Student: The target is a peptidyl carrier protein from Burkholderiales, with this sequence: MQRANAIVDRLTEFIGCSFLEKDDGELTADTPLLELNILDSASLFDVVDFVRNEWRVHIPANEIHPGNFASISQLDHLINRLLQHEASK

The starting antibody Fv is: VH: QVQLVESGPEMRKPGESLKISCKTSGYTFTKYWIAWVRQLPGKGLQWMGIINPGNSDTRYHPSVQGHVTMSTDSSLTTAYLQWSSLKASDTGIYYCARNAGPTPDYFLFESWGQGTLVTVSS VL: DIQLTQSPDSLAVSLGERATINCKSSQSLLDDDDEFNGLAWYQHKSGQPPKLLFFWASWRASGVSDRFSGSGSGTDFTLTIDNLQAEDVALYYCQHGLGSPANFGQGTKLEIK

Structure prediction before any mutation:
């Protein structure tokens, strides 16, 4: 990890490009994705798919809840935790 | 702002044809499959099938296969359900719904039309 | 085909009390990647389209009161309505989202006692 968080950068790009209009305001790692309805049922399927394809991370069913999807920061924490778990096997 | 608006109530006799519509707005029409779900008198909800508006790939419930036809018109952002020959047992309420799932084999319906009452009687 | 069986077929519950509806699947509803349970709950009131309450078994859909909760995994799922209100009188359906055909449970009629 140099100067930027690669997972945060990739998630920000994906969510911004996929679910926001141009100039809908700044998307940051702490933007409340669920409270602002940036993520709904359809976009949540896209996020899960993106995480699997980008990092080969399969989010277990017991981790699929609002606390882990509330912001890009929370998704980043989840992804890093799951990547660490795979590396320790 | 996703909206699905169905055509109005229909009254028909057995053996007649019918085509009902589901006009969509507020999203990219070809991105999501459209399902049809019906409720017959005294029955629960029944998934009838689903169509991909991008390529017309269509999956029917076995109980309606060969009896109904699903189609779409991308220029009108509209899905259709049609019968060439109605039966009295087709009387019911017909809903269209947008499938939120990312694949044709995962079904979840958050956005629905208001329902079309179809009455088929002598 | 995956079969869903709801219980009970109908129930009557006093205002302010808790209603509990169960859904049992003939096969596990964890997807091929074990990422989520493909189980949804819908409320269907006369004269209205079905309303999505929960997906992925326990994820609350937008605009659904926190008096409702969804739980369960694999084959056994529960919808719970706390502090029952008159507007909760409806038919309730579970539905699996895994493959064609996408069957609904037979429905559960909820009434005020």
């Amino acid at each position: 990890m140099q100067r930027a968080n690669a997972i945060v950068d990739r998630l920000t790009e994906f969510i911004g490009c996929s679910f926001l209009e141009k100039d809908d305001g700044e998307l940051t790692a702490d933007t409340p994705l669920l409270e602002l309805n940036i993520l709904d049922s359809a976009s949540l399927f896209d996020v899960v798919d993106f995480v699997r394809n980008e990092w080969r991370v399969h989010i277990p069913a017991n981790e699929i809840h609002p606390g882990n999807f509330a912001s890009i920061s929370q998704l980043d924490h989840l992804i890093n935790r799951l990547l660490q778990h795979e590396a320790s096997k | 702002q996703v909206q699905l608006v169905e055509s109005g109530p229909e009254m028909r006799k057995p053996g007649e044809s019918l085509k009902i519509s589901c006009k969509t707005s507020g999203y990219t029409f070809t991105k999501y499959w459209i399902a049809w779900v019906r409720q017959l008198p005294g029955k629960g909800l029944q998934w009838m099938g689903i169509i991909n508006p991008g390529n017309s790939d269509t999956r029917y419930h076995p109980s309606v296969q060969g009896h109904v036809t699903m189609s779409t018109d991308s220029s009108l952002t509209t899905a259709y359900l049609q019968w060439s020959s109605l039966k009295a047992s087709d009387t019911g309420i017909y809903y269209c719904a947008r499938n939120a799932g990312p694949t044709p084999d995962y079904f979840l319906f958050e956005s629905w039309g208001q329902g079309t009452l179809v009455t088929v009687s002598s | 085909d995956i079969q869903l069986t709801q219980s009970p077929d109908s129930l009557a519950v006093s205002l302010g009390e808790r209603a509990t509806i169960n859904c049992k699947s003939s096969q596990s509803l964890l997807d091929d990647d074990d990422e989520f349970n493909g189980l949804a709950w819908y409320q269907h009131k006369s004269g209205q389209p079905p309303k999505l309450l929960f997906f992925w078994a326990s994820w609350r859909a937008s605009g659904v009161s926190d008096r409702f909760s969804g739980s369960g995994s694999g084959t056994d799922f529960t919808l719970t309505i706390d502090n029952l209100q008159a507007e909760d009188v409806a038919l309730y359906y579970c539905q699996h989202g895994l493959g064609s055909p996408a069957n609904f449970g037979q429905g559960t009629k909820l009434e005020i006692k």

Tutor: All the structures and binding effects here come from computation rather than measurement.

Student: Numbering sequentially along each chain, if heavy-chain Y to G at position 106 is made, does binding suffer?

Tutor: Yes, predicted binding suffers, so the parent sequence stays. Y106, in CDR-H3, rests against the target's F45. Glycine has no side chain to offer that ring and may also loosen the loop. The variant cannot be placed reliably on the target.

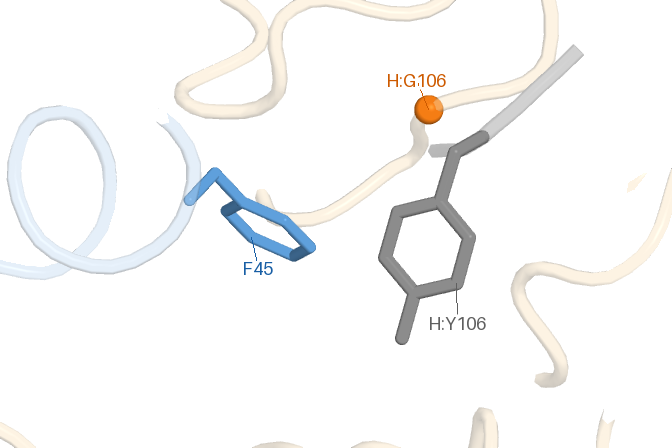
Heavy-chain Y to G at position 106, overlaid on the parent's pose near target F45, with the old side chain gray, the new residue orange and the target blue. Here and below, any dashes link polar atoms that lie close in one sampled model; the text follows the consensus of the predictions, so the two can differ.

Student: Is it correct to say that light-chain W to I at position 56 outperforms the parent sequence?

Tutor: Correct; it is predicted to bind better and is carried forward. In CDR-L2, tryptophan touches target L44, F45 and I64, while isoleucine reaches only F45. However, light-chain F36 now meets target V48, and light-chain D33 meets target R52. The smaller residue may let CDR-L1 settle differently.

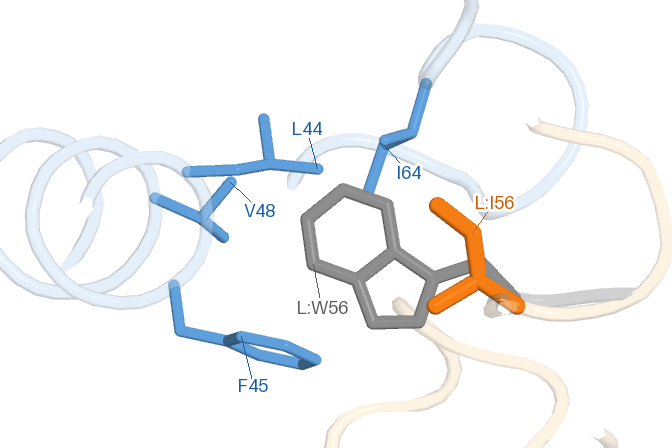
Light-chain W to I at position 56, with target L44, F45, V48 and I64.

Student: Can you tell me whether light-chain E to Q at position 35 improves or worsens binding?

Tutor: It improves predicted binding and joins the parent sequence. This CDR-L1 residue keeps its contact with target H58 and its hydrogen bond to the target's I59 backbone, but gives up a salt bridge to target R52. Light-chain D33 also leaves R52, trading its earlier contacts for a backbone hydrogen bond to H58. Perhaps this acidic loop fits better with one less charge.

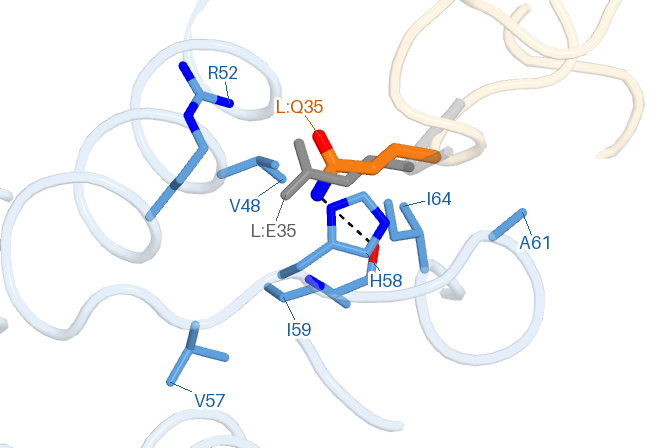
Light-chain E to Q at position 35, with target residues including R52, H58 and I59.

Student: Can I order light-chain Q to K at position 35 without worrying about losing binding?

Tutor: No, predicted binding drops sharply, so glutamine stays. Lysine loses the contacts with target H58 and I59, and puts a positive charge near target R52. Repulsion probably outweighs its backbone hydrogen bond with target A61.

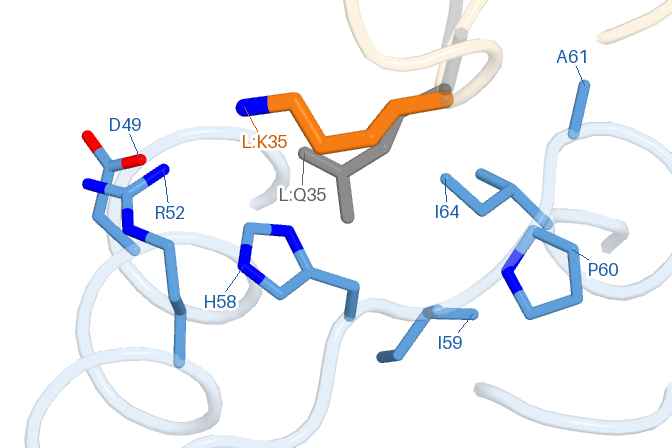
Light-chain Q to K at position 35, with target residues including R52, H58, I59 and A61.

Student: If heavy-chain A to S at position 100 is made, does binding suffer?

Tutor: No, it holds about steady in the prediction, and the parent sequence is unchanged. Both residues fit against target S41 and A42 from CDR-H3. Serine adds a hydrogen bond to S41, which may only repay the cost of taking its hydroxyl out of water.

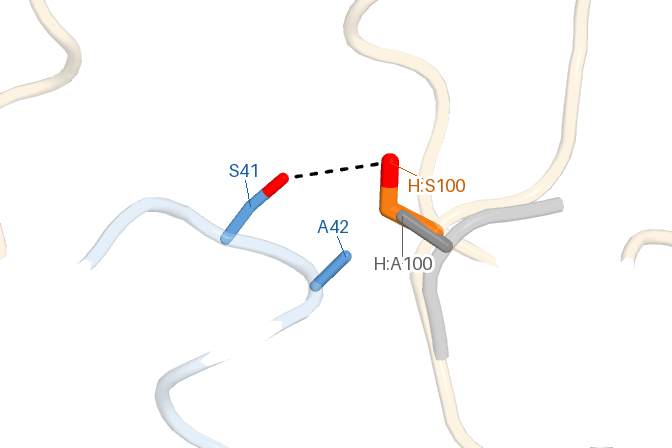
Heavy-chain A to S at position 100, with target S41 and A42.

Student: Does heavy-chain P to L at position 102 outperform the parent sequence?

Tutor: No, it is predicted to underperform and is set aside. Proline in CDR-H3 lies against target F45, whereas leucine only grazes target D46. Light-chain Q35 gains a contact with target I59, apparently too little to compensate. Proline's rigidity may also help shape the loop.

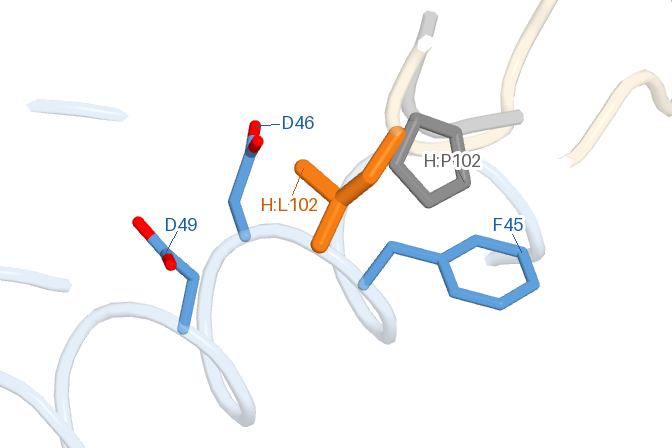
Heavy-chain P to L at position 102, with target F45, D46 and D49.

Student: What about heavy-chain L to Y at position 108 together with light-chain D to A at position 33: better or worse?

Tutor: Predicted binding is much worse, and neither change is kept. In the parent sequence, L108 in CDR-H3 touches target F45, and D33 makes its backbone hydrogen bond to target H58. The variant has no dependable bound arrangement. Tyrosine might crowd the interface, but we cannot assign blame when both changes come together.

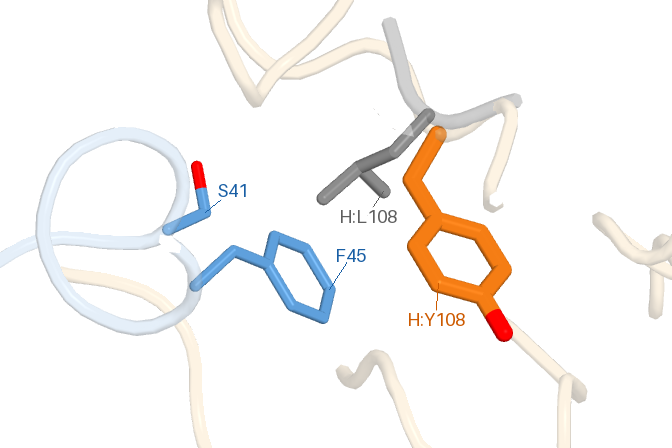
Heavy-chain L to Y at position 108, with target S41 and F45.

Student: Can I order heavy-chain A to S at position 100 with light-chain I to W at position 56 without losing binding?

Tutor: Yes, binding is expected to improve, and both are carried forward. Serine again hydrogen-bonds to target S41, and tryptophan regains target L44 and I64 alongside F45. Heavy-chain E110 also gains a hydrogen bond to the S41 backbone. Serine alone is neutral, which points to tryptophan or the combination. Since isoleucine wins in the earlier setting, the preference at 56 seems to depend on the rest of the antibody.

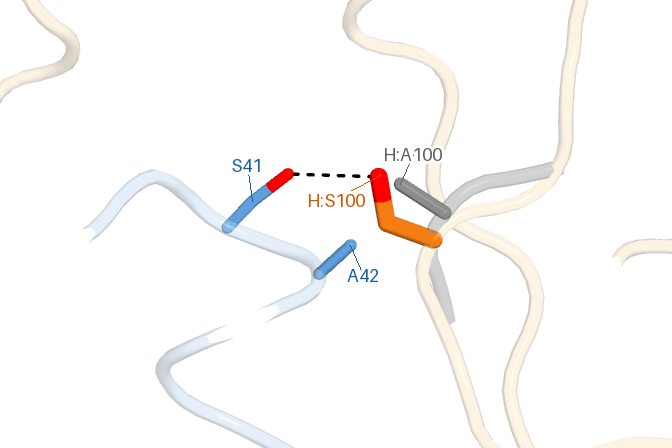
Heavy-chain A to S at position 100, with target S41 and A42.

Student: If heavy-chain F to I at position 107 is made, does binding suffer?

Tutor: No, predicted binding actually improves, making this the parent sequence. Neither residue keeps a steady hold on the target, so contacts do not explain the gain. An indirect effect on the shape of CDR-H3 is possible.

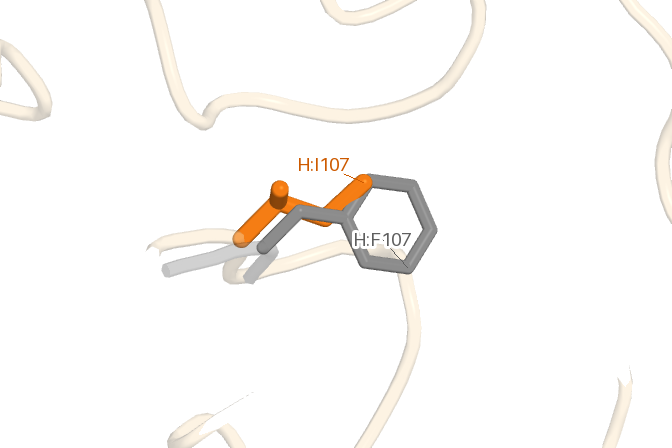
Heavy-chain F to I at position 107, with no target residue near enough to draw.

Student: Is it correct that light-chain F to H at position 55 outperforms the parent sequence?

Tutor: Incorrect; its predicted binding is far weaker, so phenylalanine stays. Although F55 is a framework residue, it presses against target S41 and L44. With histidine, no convincing complex emerges. A smaller, more polar ring is probably a poor partner for that leucine.

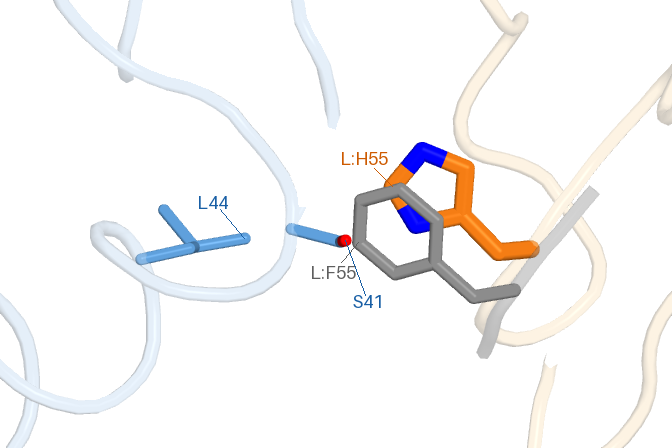
Light-chain F to H at position 55, with target S41 and L44.

Student: Does light-chain D to S at position 34 improve or worsen binding?

Tutor: It greatly worsens predicted binding and is dropped. D34 in CDR-L1 forms a backbone-to-backbone hydrogen bond with target A61, while serine merely brushes target V48, I59 and I64. Light-chain Q35 loses its hydrogen bond to I59, though it now touches I59 and P60, and heavy-chain S100 loses target F45. Serine has the same backbone atoms, so aspartate's side chain may be what holds the loop in position.

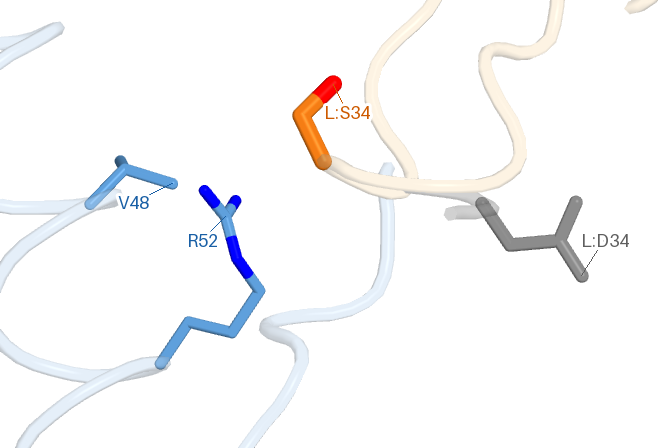
Light-chain D to S at position 34, with the parent overlaid on the new pose near target V48 and R52.

Student: Can I order heavy-chain E to H at position 110 without worrying about binding?

Tutor: No, expect a large drop; the parent sequence stands. E110 in CDR-H3 hydrogen-bonds to both the side chain and backbone of target S41, while sitting near the like-charged target D40. Histidine would remove that repulsion, yet its binding geometry is uncertain. The hydrogen bonds seem to matter more.

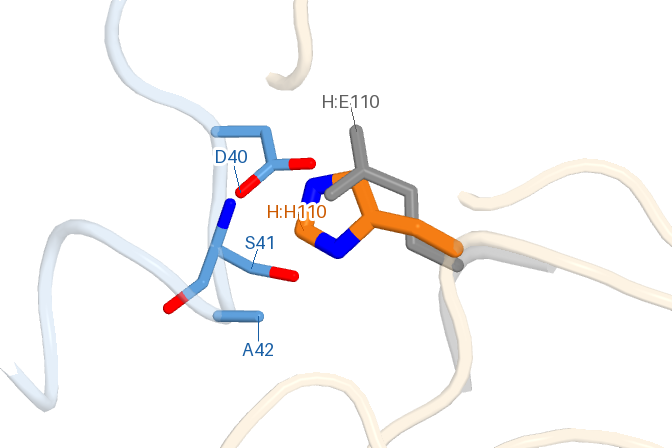
Heavy-chain E to H at position 110, overlaid on the parent's pose near target D40, S41 and A42.

Student: If light-chain F to S at position 55 is made, does binding suffer?

Tutor: Yes, severely in the prediction, so it is not kept. Serine loses target L44 and only skims S41. Heavy-chain K31 loses its salt bridge to target D46, heavy-chain Y32 leaves target A42, and heavy-chain S100 loses its bond to S41. New contacts from light-chain Q35, F36 and W56 do not make up for this. Together with histidine, it suggests that position 55 needs hydrophobic bulk.

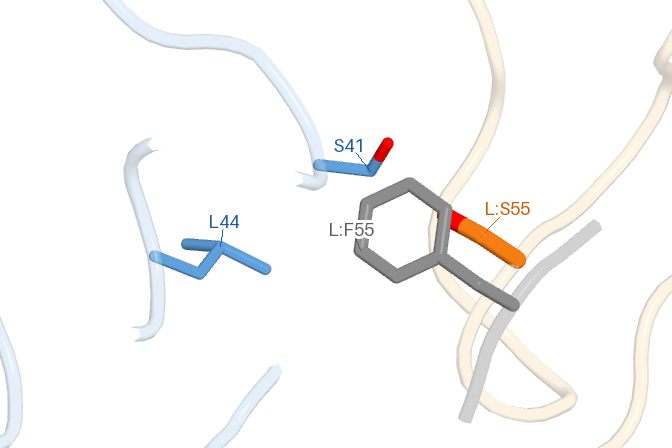
Light-chain F to S at position 55, with target S41 and L44.

Student: Does heavy-chain E to D at position 110 outperform the parent sequence?

Tutor: No, it underperforms in the prediction, and glutamate stays. Aspartate still bonds to the side chain of target S41 and still sits near target D40, but misses the S41 backbone, probably because it is one carbon shorter. Heavy-chain S100 also loses target F45, and light-chain Q35 loses target I64.

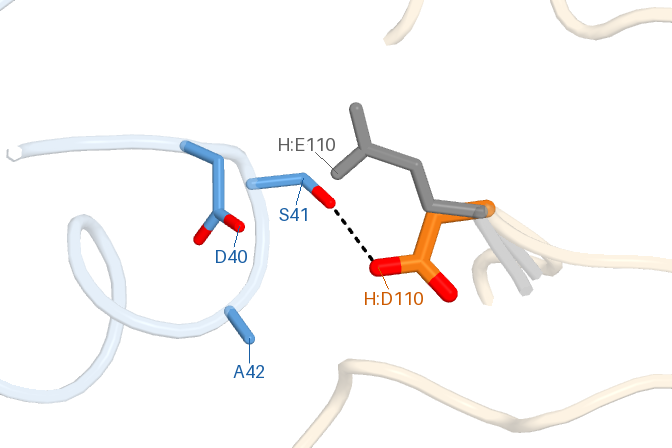
Heavy-chain E to D at position 110, with target D40, S41 and A42.

Student: And does heavy-chain E to S at position 110 improve or worsen binding?

Tutor: It worsens predicted binding greatly and is discarded. Serine makes no lasting target contact, and heavy-chain S100 and L108 both come away from target F45. Across these substitutions, the acidic group and its reach both appear important for holding target S41.

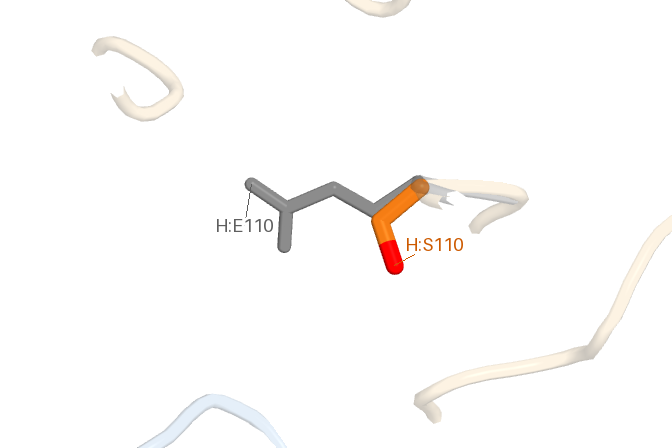
Heavy-chain E to S at position 110, with the parent overlaid on the new pose and no target residue near enough to draw.

Student: Can I order light-chain F to D at position 36 without losing binding?

Tutor: No, predicted binding falls steeply, so F36 remains. From CDR-L1, its ring nestles among target F45, V48 and I64. Aspartate would put a charge against that hydrophobic patch, which likely explains why no trustworthy bound structure appears.

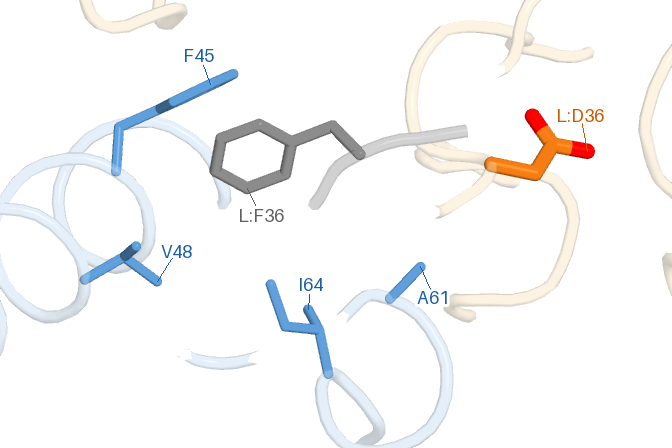
Light-chain F to D at position 36, with target F45, V48, A61 and I64.

Student: If heavy-chain Y to W at position 106 is made, does binding suffer?

Tutor: Yes, it is predicted to weaken, and tyrosine stays. Both rings touch target F45, so the contacts leave the loss unexplained. With glycine also worse, tyrosine's size may simply suit the space.

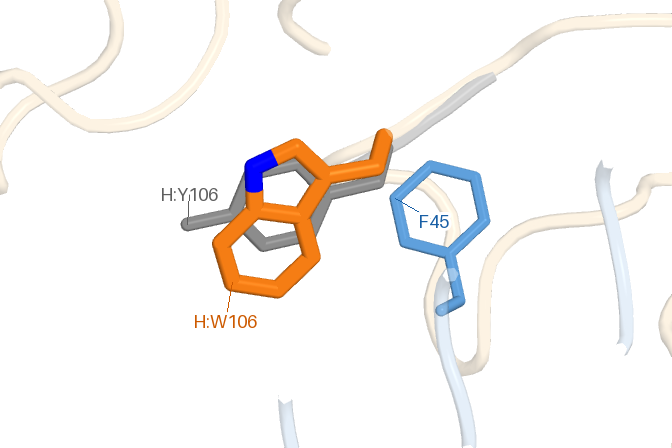
Heavy-chain Y to W at position 106, with target F45.

Student: Is it correct that heavy-chain L to F at position 108 outperforms the parent sequence?

Tutor: Incorrect; predicted binding is far worse, and leucine stays. Phenylalanine meets target S41 instead of F45. Heavy-chain Y32 and S100 lose target A42, and heavy-chain K31 loses its salt bridge to target D46, although light-chain D33 gains one to target R52. The larger ring seems to shift the antibody out of position.

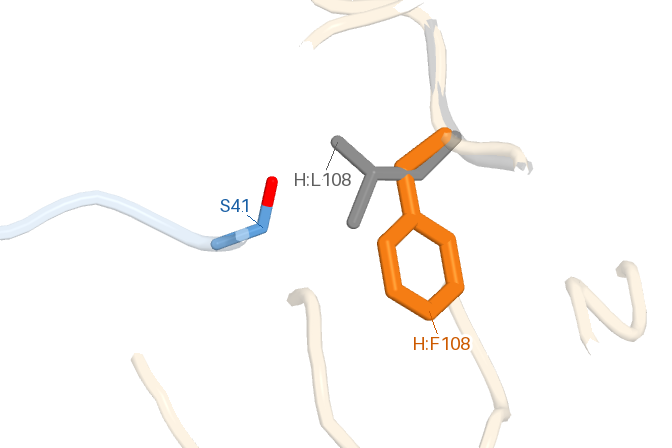
Heavy-chain L to F at position 108, with the parent overlaid on the new pose near target S41.

Student: Which design is best overall?

Tutor: The one with heavy-chain A to S at position 100, heavy-chain F to I at position 107 and light-chain E to Q at position 35. It is predicted to bind far better than the starting antibody, with a confidently modelled interface: VH: QVQLVESGPEMRKPGESLKISCKTSGYTFTKYWIAWVRQLPGKGLQWMGIINPGNSDTRYHPSVQGHVTMSTDSSLTTAYLQWSSLKASDTGIYYCARNSGPTPDYILFESWGQGTLVTVSS VL: DIQLTQSPDSLAVSLGERATINCKSSQSLLDDDDQFNGLAWYQHKSGQPPKLLFFWASWRASGVSDRFSGSGSGTDFTLTIDNLQAEDVALYYCQHGLGSPANFGQGTKLEIK

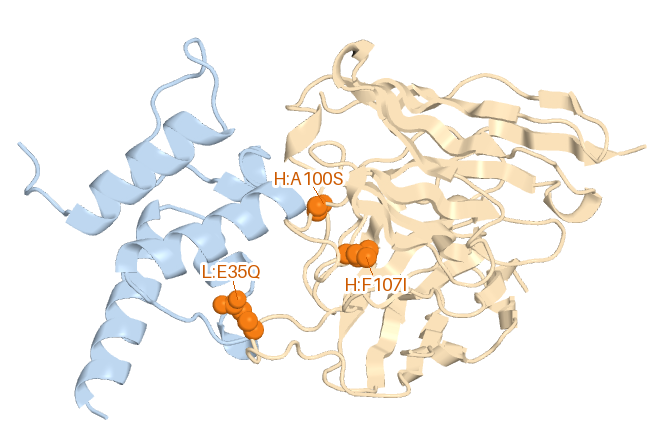
The whole final complex, with the target pale blue, the antibody pale orange and side chains that differ from the start as orange spheres.

Student: So what does this target want from a binder?

Tutor: The predictions favor hydrophobic cover over target L44, F45, V48 and I64. Heavy-chain P102, Y106 and L108 surround F45, while light-chain F36, F55 and W56 bring aromatic rings to the patch, though the preference at 56 depends on context. Light-chain W59 extends the cover toward target P66 and F69, but no step tests it.

At the edges, they favor well-placed hydrogen bonds: a full-length glutamate at heavy-chain 110 for target S41, aspartate at light-chain 34 where the backbone meets target A61, and neutral glutamine at light-chain 35 beside target H58 and I59. They also favor a small residue, serine or alanine, at heavy-chain 100, and isoleucine at heavy-chain 107 despite its lack of steady contact.

They argue against polar replacements at light-chain 36 and 55, a positive charge near target R52, larger side chains at heavy-chain 102, 106 and 108, and stripping heavy-chain 106 down to glycine.